The target is a bacterial glyoxalase/bleomycin resistance protein/dioxygenase.

Target sequence: MKVLRIVANIETADPLAAKVFYQDILGLDILMDHGWISTFGSNQSMPVQVSFASEGGSGTPVPGLSIEVDDVDEVFVAMSSSAFEVIYGPADETWGVRRFYVRDPFGTVVNILSHRPGDQKSSRSGTVARRRPSLQRR

Starting antibody Fv, numbered sequentially along each chain: VH: EVQLVESGGGLVQPGRSLKLSCLASGSSLSDLYMKWIRQAPGKGLEWVASISGSLGRPYYADTVKGRFTISRDNARNTLYLQMTSLRSEDTALYYCAAIDLRSPYGQIDFWGPGTVVTVSS VL: EIVLTQSPTTMAASPGEKVTLNCLASSSIAYITWYQQKSGASPKLWIYGNSKLASGVPNRFSGSGSGTSYSLAISSMEAEDVATYYCLHSKGSGLLTFGAGTKLELK

Predicted starting complex, target first:
Amino acid sequence: MKVLRIVANIETADPLAAKVFYQDILGLDILMDHGWISTFGSNQSMPVQVSFASEGGSGTPVPGLSIEVDDVDEVFVAMSSSAFEVIYGPADETWGVRRFYVRDPFGTVVNILSHRPGDQKSSRSGTVARRRPSLQRR
Amino acid sequence: EVQLVESGGGLVQPGRSLKLSCLASGSSLSDLYMKWIRQAPGKGLEWVASISGSLGRPYYADTVKGRFTISRDNARNTLYLQMTSLRSEDTALYYCAAIDLRSPYGQIDFWGPGTVVTVSS
Amino acid sequence: EIVLTQSPTTMAASPGEKVTLNCLASSSIAYITWYQQKSGASPKLWIYGNSKLASGVPNRFSGSGSGTSYSLAISSMEAEDVATYYCLHSKGSGLLTFGAGTKLELK
């Protein structure tokens, strides 16, 4: 048995209120629209995953959703220009991402992030990787 | 106070190359979204290229794609525009400009005085 | 893609007249920004967030609008207000949209 897909559901009385945030700014396509439900997505591939967190990091709350983009600063400018509420950041985090939190049209706190190219060298130099291989917890 | 100062403009023949520089002071480039904007004599403002100060991802106007390269050196706090295959239509005053990523609304907060590029045979 | 249409293209006003410059967006946007450019100078941030005056901007200037229709107004024209005024909207992915500008002249 394999888990093939995990999809988040956000409750709203008006699914098409998602369009400015998720389609116009984030560039997701409407894949399905039945009036009572709309699904937005892209053709990008990723491993099927879900995260569980006790904190958001850097003193922040746990976000309801994390969305990785290729340019978090472009998304920040677009969200600010569209009057969406920025809650945290933009900030460079010690674990190698640049991110900000923004509230979507439904009140969901969304963590928008990009991986920083320079911090990959620190992560790949072995300080974090040599301390973190769970294969070596013996 | 953030200040932007361009340099490297000049008179060049069509088909030649030129590299513009913009020195920023009063802020790190990582807090800025950098842009090149140009203005042909007697004309309006035209966006040319953009680069995130932190991520370094470039964007280009269709009129310059494949000919111009935007880059930055955060250690020197300097933005660059490498221009190749220059055309007479590229004749303009070139502005270095920035959006402050710490302020809302998405406006350009800072402009340099500009550097003149003239492409003429 | 969002297009900003500024009107009129050119306007002349006598000292003391009320001036209104318009910026029409092709689709609804939340914020526009106004820039003043005097002859021989770089553009200056003038009005941001639709209605907020930049530092050093005289109180005779105001900004208004929502949706697709935005305006810059001068309650009483002065000679120092002679300039070209540009509206701007910034959309992510490097997409900056400038209006073509309105040239304001003294009668």

Every structure described here, and every gain, loss or lack of change in binding, is computed rather than measured.

## Variant 1

This variant combines heavy-chain Y33A and S50D with light-chain Y31N. Heavy-chain Tyr33 rests against target Asp73 and Glu74 and hydrogen-bonds to the latter, Ser50 has no stable contact, and light-chain Tyr31 lies against target Ser81 and Ala83. The predicted binding verdict is strongly unfavorable, and the starting design remains the current lead.

No reliable bound arrangement emerges, so the new contacts are unknown. Removing two interface rings while adding an acid opposite an acidic surface is a plausible cause.

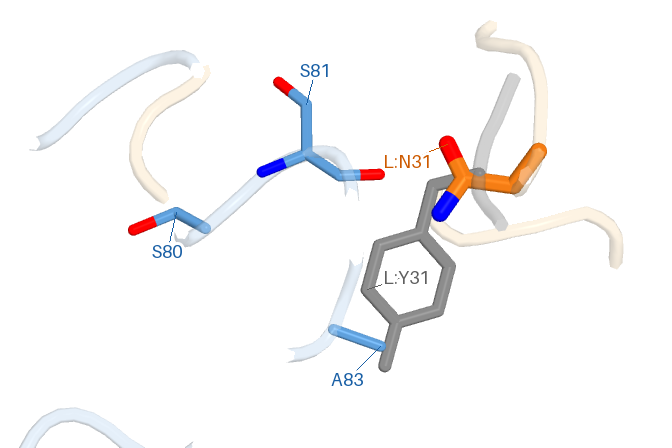
Light-chain Y31N is overlaid on the earlier pose, with the old side chain gray, the new one orange, and target Ser80, Ser81 and Ala83 blue. The close-ups each come from a single predicted structure, whose polar contacts are dashed; the text counts only contacts that most of the models share.

## Variant 2

The mutations are heavy-chain L55I and P104T and light-chain G92V. Leu55 contacts target Asp71, Val72, Ser114 and Arg116, while Pro104 only grazes target Ser80, and Gly92 target Glu74 and Ala78. The set is expected to raise affinity and becomes the current lead.

Ile55 sits against target Val72 and Arg98, Thr104 still grazes Ser80, and Val92 reaches target Ile25. Heavy-chain Gln107 replaces light-chain Ser90 as the hydrogen-bond partner of target Ser81. The added nonpolar contact with Ile25 may help, but no single mutation can be credited.

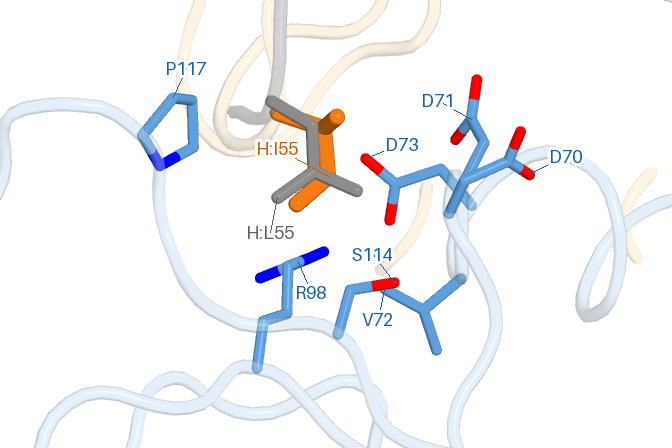
Heavy-chain L55I is shown with target Asp71, Val72, Arg98 and Ser114.

## Variant 3

Heavy-chain Y105F alters a ring that brushes target Ser80 and Ser81, and light-chain G94R replaces a glycine whose backbone hydrogen-bonds to target Glu74. Assessed computationally, the variant outperforms the current lead, and both mutations are carried forward.

Phe105 only skims Ser80, and Arg94 only skims Glu74. Heavy-chain Thr104 gains contact with target Val86, while Gln107 loses its bond to Ser81. The mutated residues' own contacts do not explain the gain.

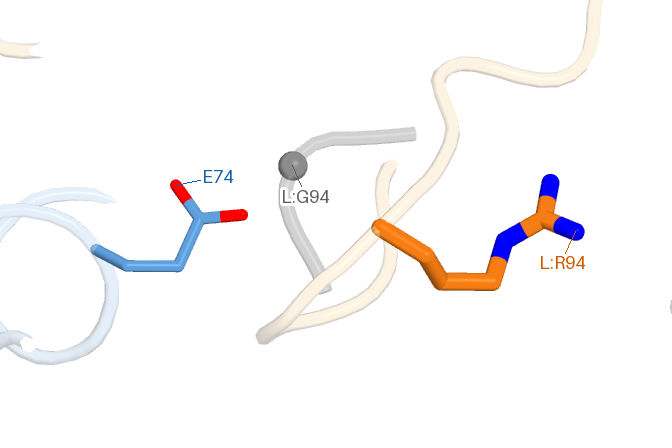
Light-chain G94R is shown beside target Glu74.

## Variant 4

Heavy-chain I55L is paired with light-chain V92I. In the current lead, Ile55 contacts target Asp71, Val72 and Arg98, and Val92 contacts target Ile25 and Glu74. The pair is estimated to diminish binding sharply and is dropped.

Leu55 trades Asp71 and Val72 for target Ser114 and Arg116, and Ile92 adds target Val75. Heavy-chain Ser52 loses its hydrogen bond to target Asp73, and heavy-chain Arg57 its salt bridge to target Asp70. Other hydrogen bonds form, but CDR-H2 appears to settle into a poorer fit.

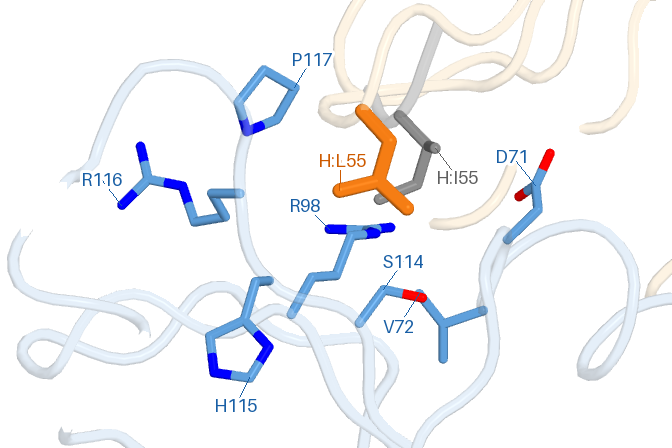
Heavy-chain I55L is shown among target Asp71, Val72, Arg98, Ser114 and Arg116.

## Variant 5

Heavy-chain Y33S removes a ring that covers target Asp73, Glu74 and Val77, and light-chain V92G removes a side chain touching target Ile25 and Glu74. With both engineered in, the target is predicted to find the binder a far looser partner, so neither is kept.

Ser33 holds no lasting contact, and Gly92 makes only glancing ones. Both residues are probably too small to maintain the packing around Glu74, which also loses the tyrosine's hydrogen bond.

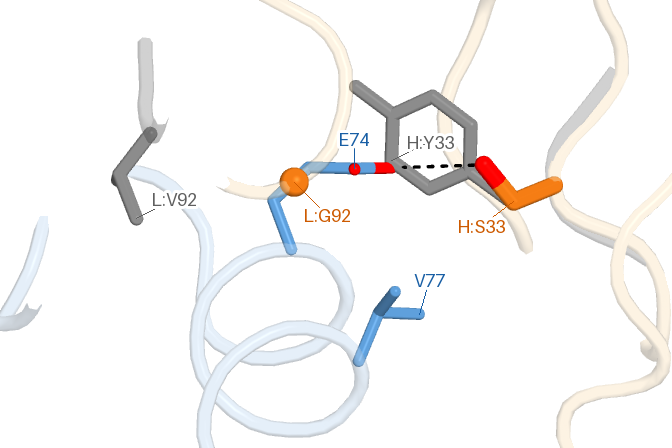
Light-chain V92G and heavy-chain Y33S are shown with target Glu74 and Val77, with the old binder overlaid on the new pose.

## Variant 6

This variant carries heavy-chain Y59K and I99M and light-chain V92R. Tyr59 hydrogen-bonds to and rests on target Asp71, Ile99 touches target Val77, and Val92 touches target Ile25 and Glu74. Their net predicted effect is to reduce binding, and the current lead stands.

Lys59 leaves Asp71 for a salt bridge with Glu74, and Met99 stays on Val77. Arg92 keeps Ile25 and hydrogen-bonds to the backbone of target Asp24. These polar gains may not repay the lost Asp71 bond and the departure of heavy-chain Thr104 from target Val86.

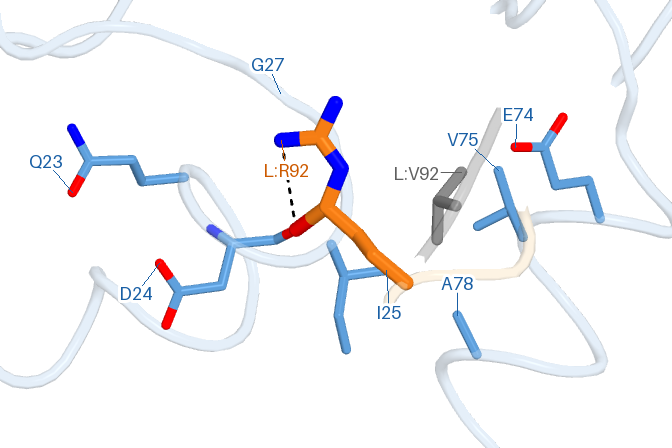
Light-chain V92R is shown with target Asp24, Ile25 and Glu74.

## Variant 7

The heavy chain receives S54Q, R57K and G106S. Ser54 touches target Arg98, Arg57 lies along target Asp70 and Asp71 with a salt bridge to Asp70, and Gly106 brushes target Val77, Ser80 and Ser81. The computed verdict on binding is unfavorable, and the set is discarded.

Gln54 gains a hydrogen bond to target Asp92, and Ser106 bonds to Ser80 and Ser81. Lys57 keeps the salt bridge but loses Asp71, and heavy-chain Tyr33 leaves Val77. Because new hydrogen bonds must displace water, they may not offset the lost packing.

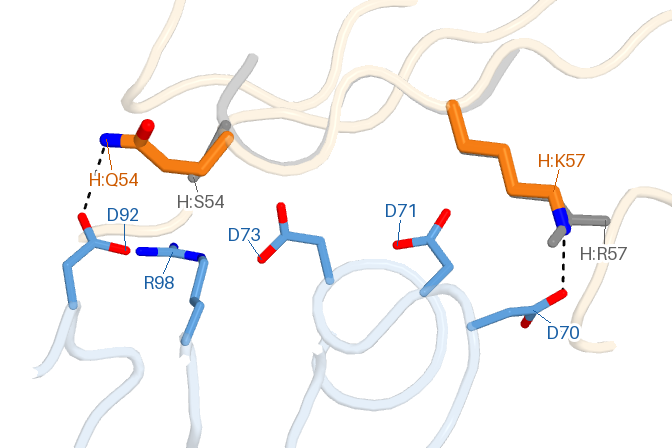
Heavy-chain S54Q and R57K are shown with target Asp70, Asp71, Asp92 and Arg98.

## Variant 8

Heavy-chain S54E and R57N again change the serine on target Arg98 and the arginine on target Asp70 and Asp71. They are expected to lower affinity and are not retained.

Glu54 contacts target Arg98 and Arg116 but brings its negative charge close to target Asp92. Asn57 holds only a hydrogen bond to the Asp70 backbone. Charge repulsion and reduced coverage of the two aspartates could both contribute.

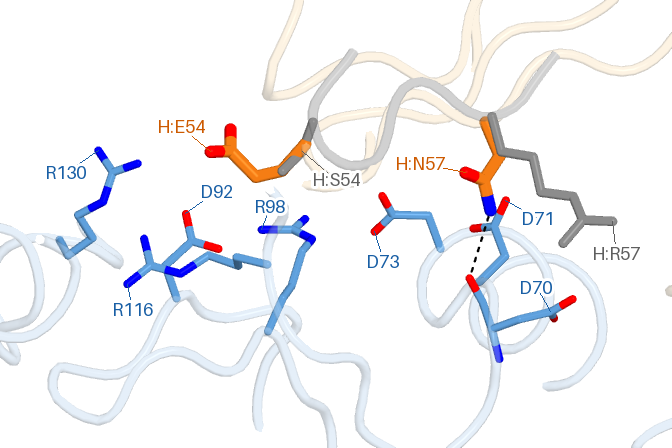
Heavy-chain S54E and R57N are shown with target Asp70, Asp71, Asp92 and Arg98, with the old binder overlaid on the new pose.

## Variant 9

Light-chain K91V replaces a CDR-L3 lysine that has no consistent target contact. On assessment, the binder is predicted to outperform the current lead, and it takes over that role.

Val91 rests against target Asp24, and light-chain Arg94 now forms a salt bridge with target Glu74, although light-chain Val92 leaves target Ile25. The gain belongs to this mutation alone, perhaps because a compact, branched side chain seats the loop better than a flexible lysine.

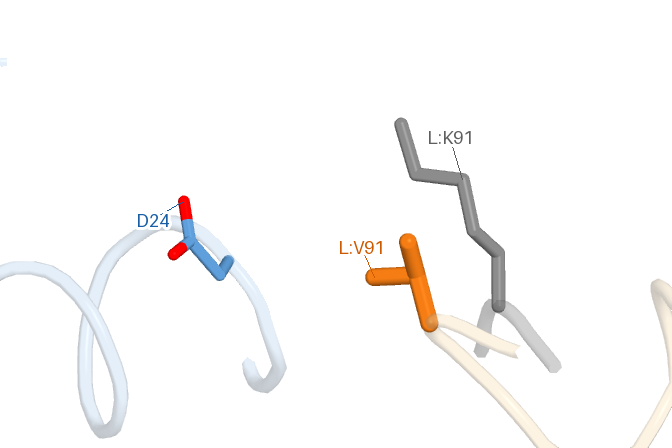
Light-chain K91V is shown beside target Asp24.

## Variant 10

Heavy-chain I99V shortens a side chain lying on target Val77, and heavy-chain F105Y restores a hydroxyl to the ring near target Ser80. The calculations estimate diminished binding, and the current lead is unchanged.

Val99 scarcely reaches Val77, and Tyr105 remains peripheral. Contacts with target Val86 and Asp24 also disappear. Looser nonpolar packing is a likely cause, though the two mutations are not separated.

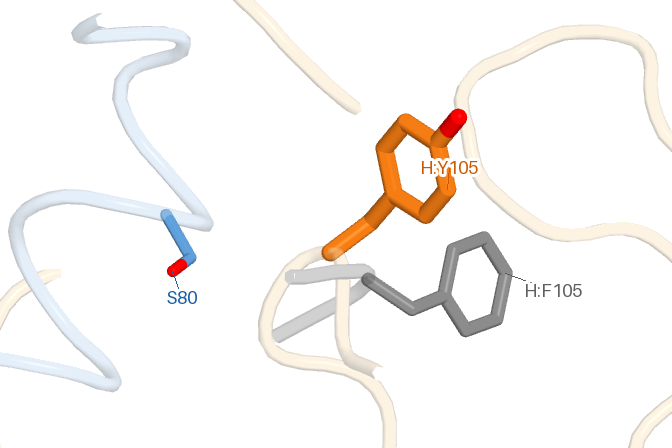
Heavy-chain F105Y is shown beside target Ser80.

## Variant 11

Heavy-chain T104P and light-chain V91K restore two starting residues. Thr104 lies against target Phe76 and Val86, and Val91 against target Asp24. With these reversions, the target is expected to find the binder a much looser partner, and both are rejected.

Pro104 keeps Val86 but loses Phe76, and Lys91 hardly meets Asp24 despite their opposite charges. Undoing K91V presumably explains part of the loss, and proline may add to it by constraining the CDR-H3 backbone.

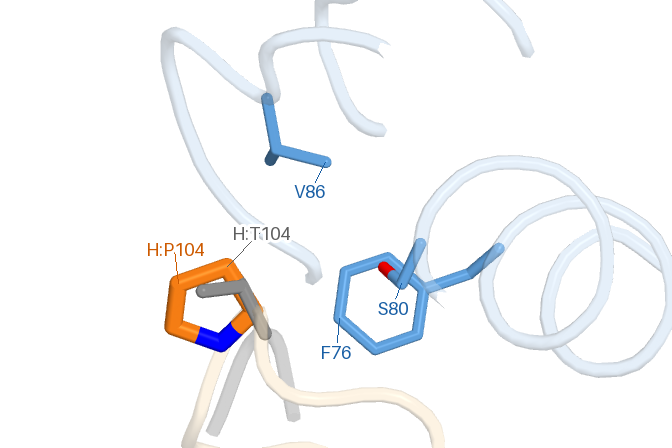
Heavy-chain T104P is shown with target Phe76, Ser80 and Val86.

## Variant 12

The mutations are heavy-chain Y33V and F105W. Tyr33 covers target Asp73, Glu74 and Val77 and hydrogen-bonds to Glu74, whereas Phe105 only skims target Ser80. In essence, the pair reduces predicted binding, and it is set aside.

Val33 makes only faint contact with the tyrosine's partners, and the larger Trp105 gains no firm contact. The salt bridge from light-chain Arg94 to Glu74 is lost, as is packing on target Asp24 and Val86. Nonpolar character alone seems unable to replace tyrosine's reach and hydroxyl.

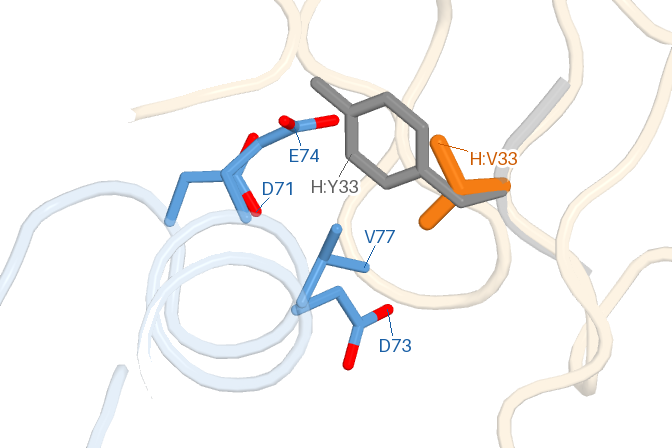
Heavy-chain Y33V is shown with target Asp73, Glu74 and Val77.

## Variant 13

Heavy-chain S52T adds a methyl group to a serine that sits against target Asp73 and hydrogen-bonds to it. The modelled binding verdict is strongly unfavorable, so serine stays.

Thr52 touches target Asp71 and Asp73 but loses the hydrogen bond, and light-chain Val91 leaves target Asp24. The site probably lacks room for the methyl group while the hydroxyl points at Asp73.

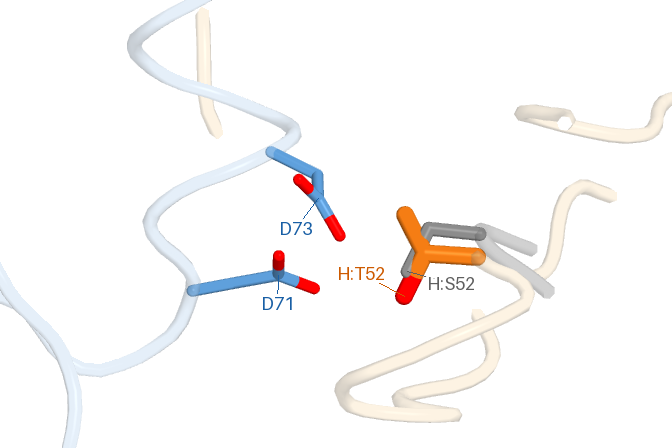
Heavy-chain S52T is shown with target Asp71 and Asp73.

## Variant 14

Heavy-chain I55L and T104P accompany light-chain I29V. Ile55 contacts target Asp71, Val72, Asp73 and Arg98, Thr104 contacts target Phe76 and Val86, and Ile29 has no persistent target contact. The combination is expected to lower affinity greatly and is not adopted.

Leu55 retains only Asp71 and Arg98, Pro104 merely grazes target Phe76 and Ser80, and Val29 stays off the interface. Weaker packing in both heavy-chain loops is the likely reason, in line with variants 4 and 11.

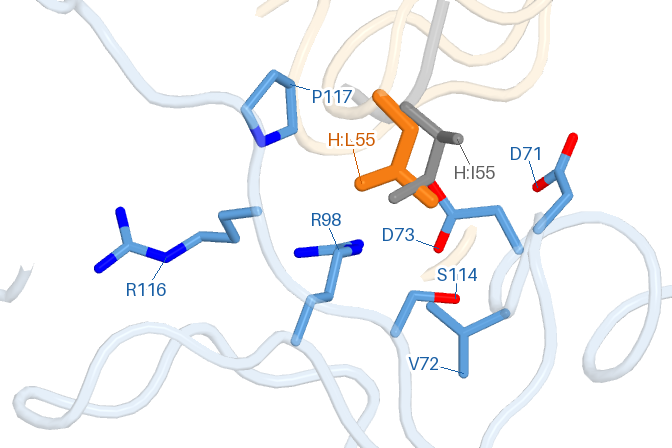
Heavy-chain I55L is shown with target Asp71, Val72, Asp73 and Arg98.

## Variant 15

Heavy-chain R57Y replaces the arginine that lies along target Asp70 and Asp71 and forms a salt bridge with Asp70. In the computed assessment, the binder performs about like the current lead, which is retained.

Tyr57 covers both aspartates without a salt bridge, and heavy-chain Tyr59 gains a hydrogen bond to target Glu74. Coverage may matter more than charge here, or the new bond may compensate.

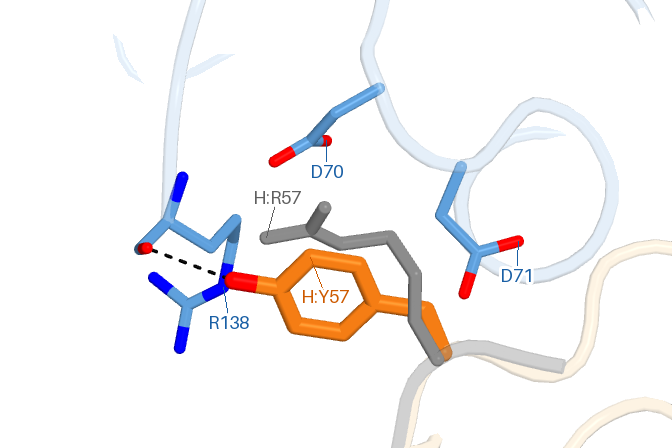
Heavy-chain R57Y is shown with target Asp70, Asp71 and Arg138.

## Final design and target preferences

The best design is variant 9, which carries heavy-chain L55I, P104T and Y105F and light-chain K91V, G92V and G94R. It is predicted to bind far better than the starting design, with moderate confidence in the modelled interface.

Final sequence: VH: EVQLVESGGGLVQPGRSLKLSCLASGSSLSDLYMKWIRQAPGKGLEWVASISGSIGRPYYADTVKGRFTISRDNARNTLYLQMTSLRSEDTALYYCAAIDLRSTFGQIDFWGPGTVVTVSS VL: EIVLTQSPTTMAASPGEKVTLNCLASSSIAYITWYQQKSGASPKLWIYGNSKLASGVPNRFSGSGSGTSYSLAISSMEAEDVATYYCLHSVVSRLLTFGAGTKLELK

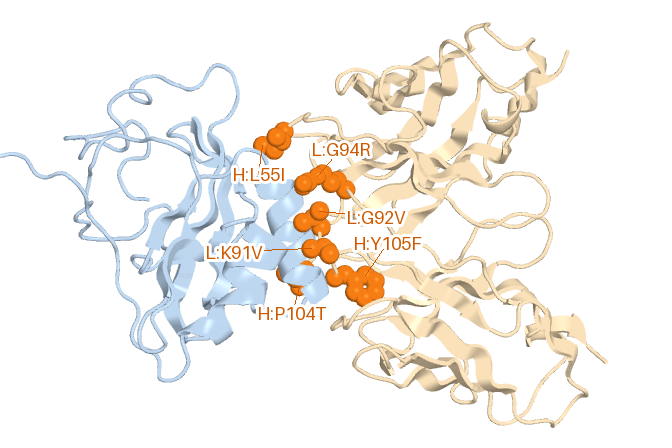
The final complex is shown with the target pale blue, the binder pale orange, and side chains that differ from the start as orange spheres.

The predictions favor a close fit around the target's acidic stretch from Asp70 to Glu74. On the heavy chain, this means tyrosine at 33 bonding to Glu74, a small serine at 52 bonding to Asp73, tyrosine at 59 bonding to Asp71, and arginine or tyrosine at 57 covering Asp70 and Asp71. Light-chain Val92, Ser93 and Arg94 surround Glu74 with packing, hydrogen bonds and a salt bridge.

Around this core, the predictions favor beta-branched side chains: heavy-chain Ile55 on target Val72 and Arg98, heavy-chain Ile99 on target Val77, heavy-chain Thr104 on target Phe76 and Val86, and light-chain Val91 on target Asp24. Of these four, only Val91 is tested in isolation.

The clearest predicted liability is threonine at heavy-chain 52. Combined mutations also argue against small residues at heavy-chain 33, glutamate at 54, leucine at 55 and proline at 104. Extra hydrogen bonds or salt bridges bring no predicted benefit in variants that give up established contacts with the acidic stretch or the adjoining helix to make them.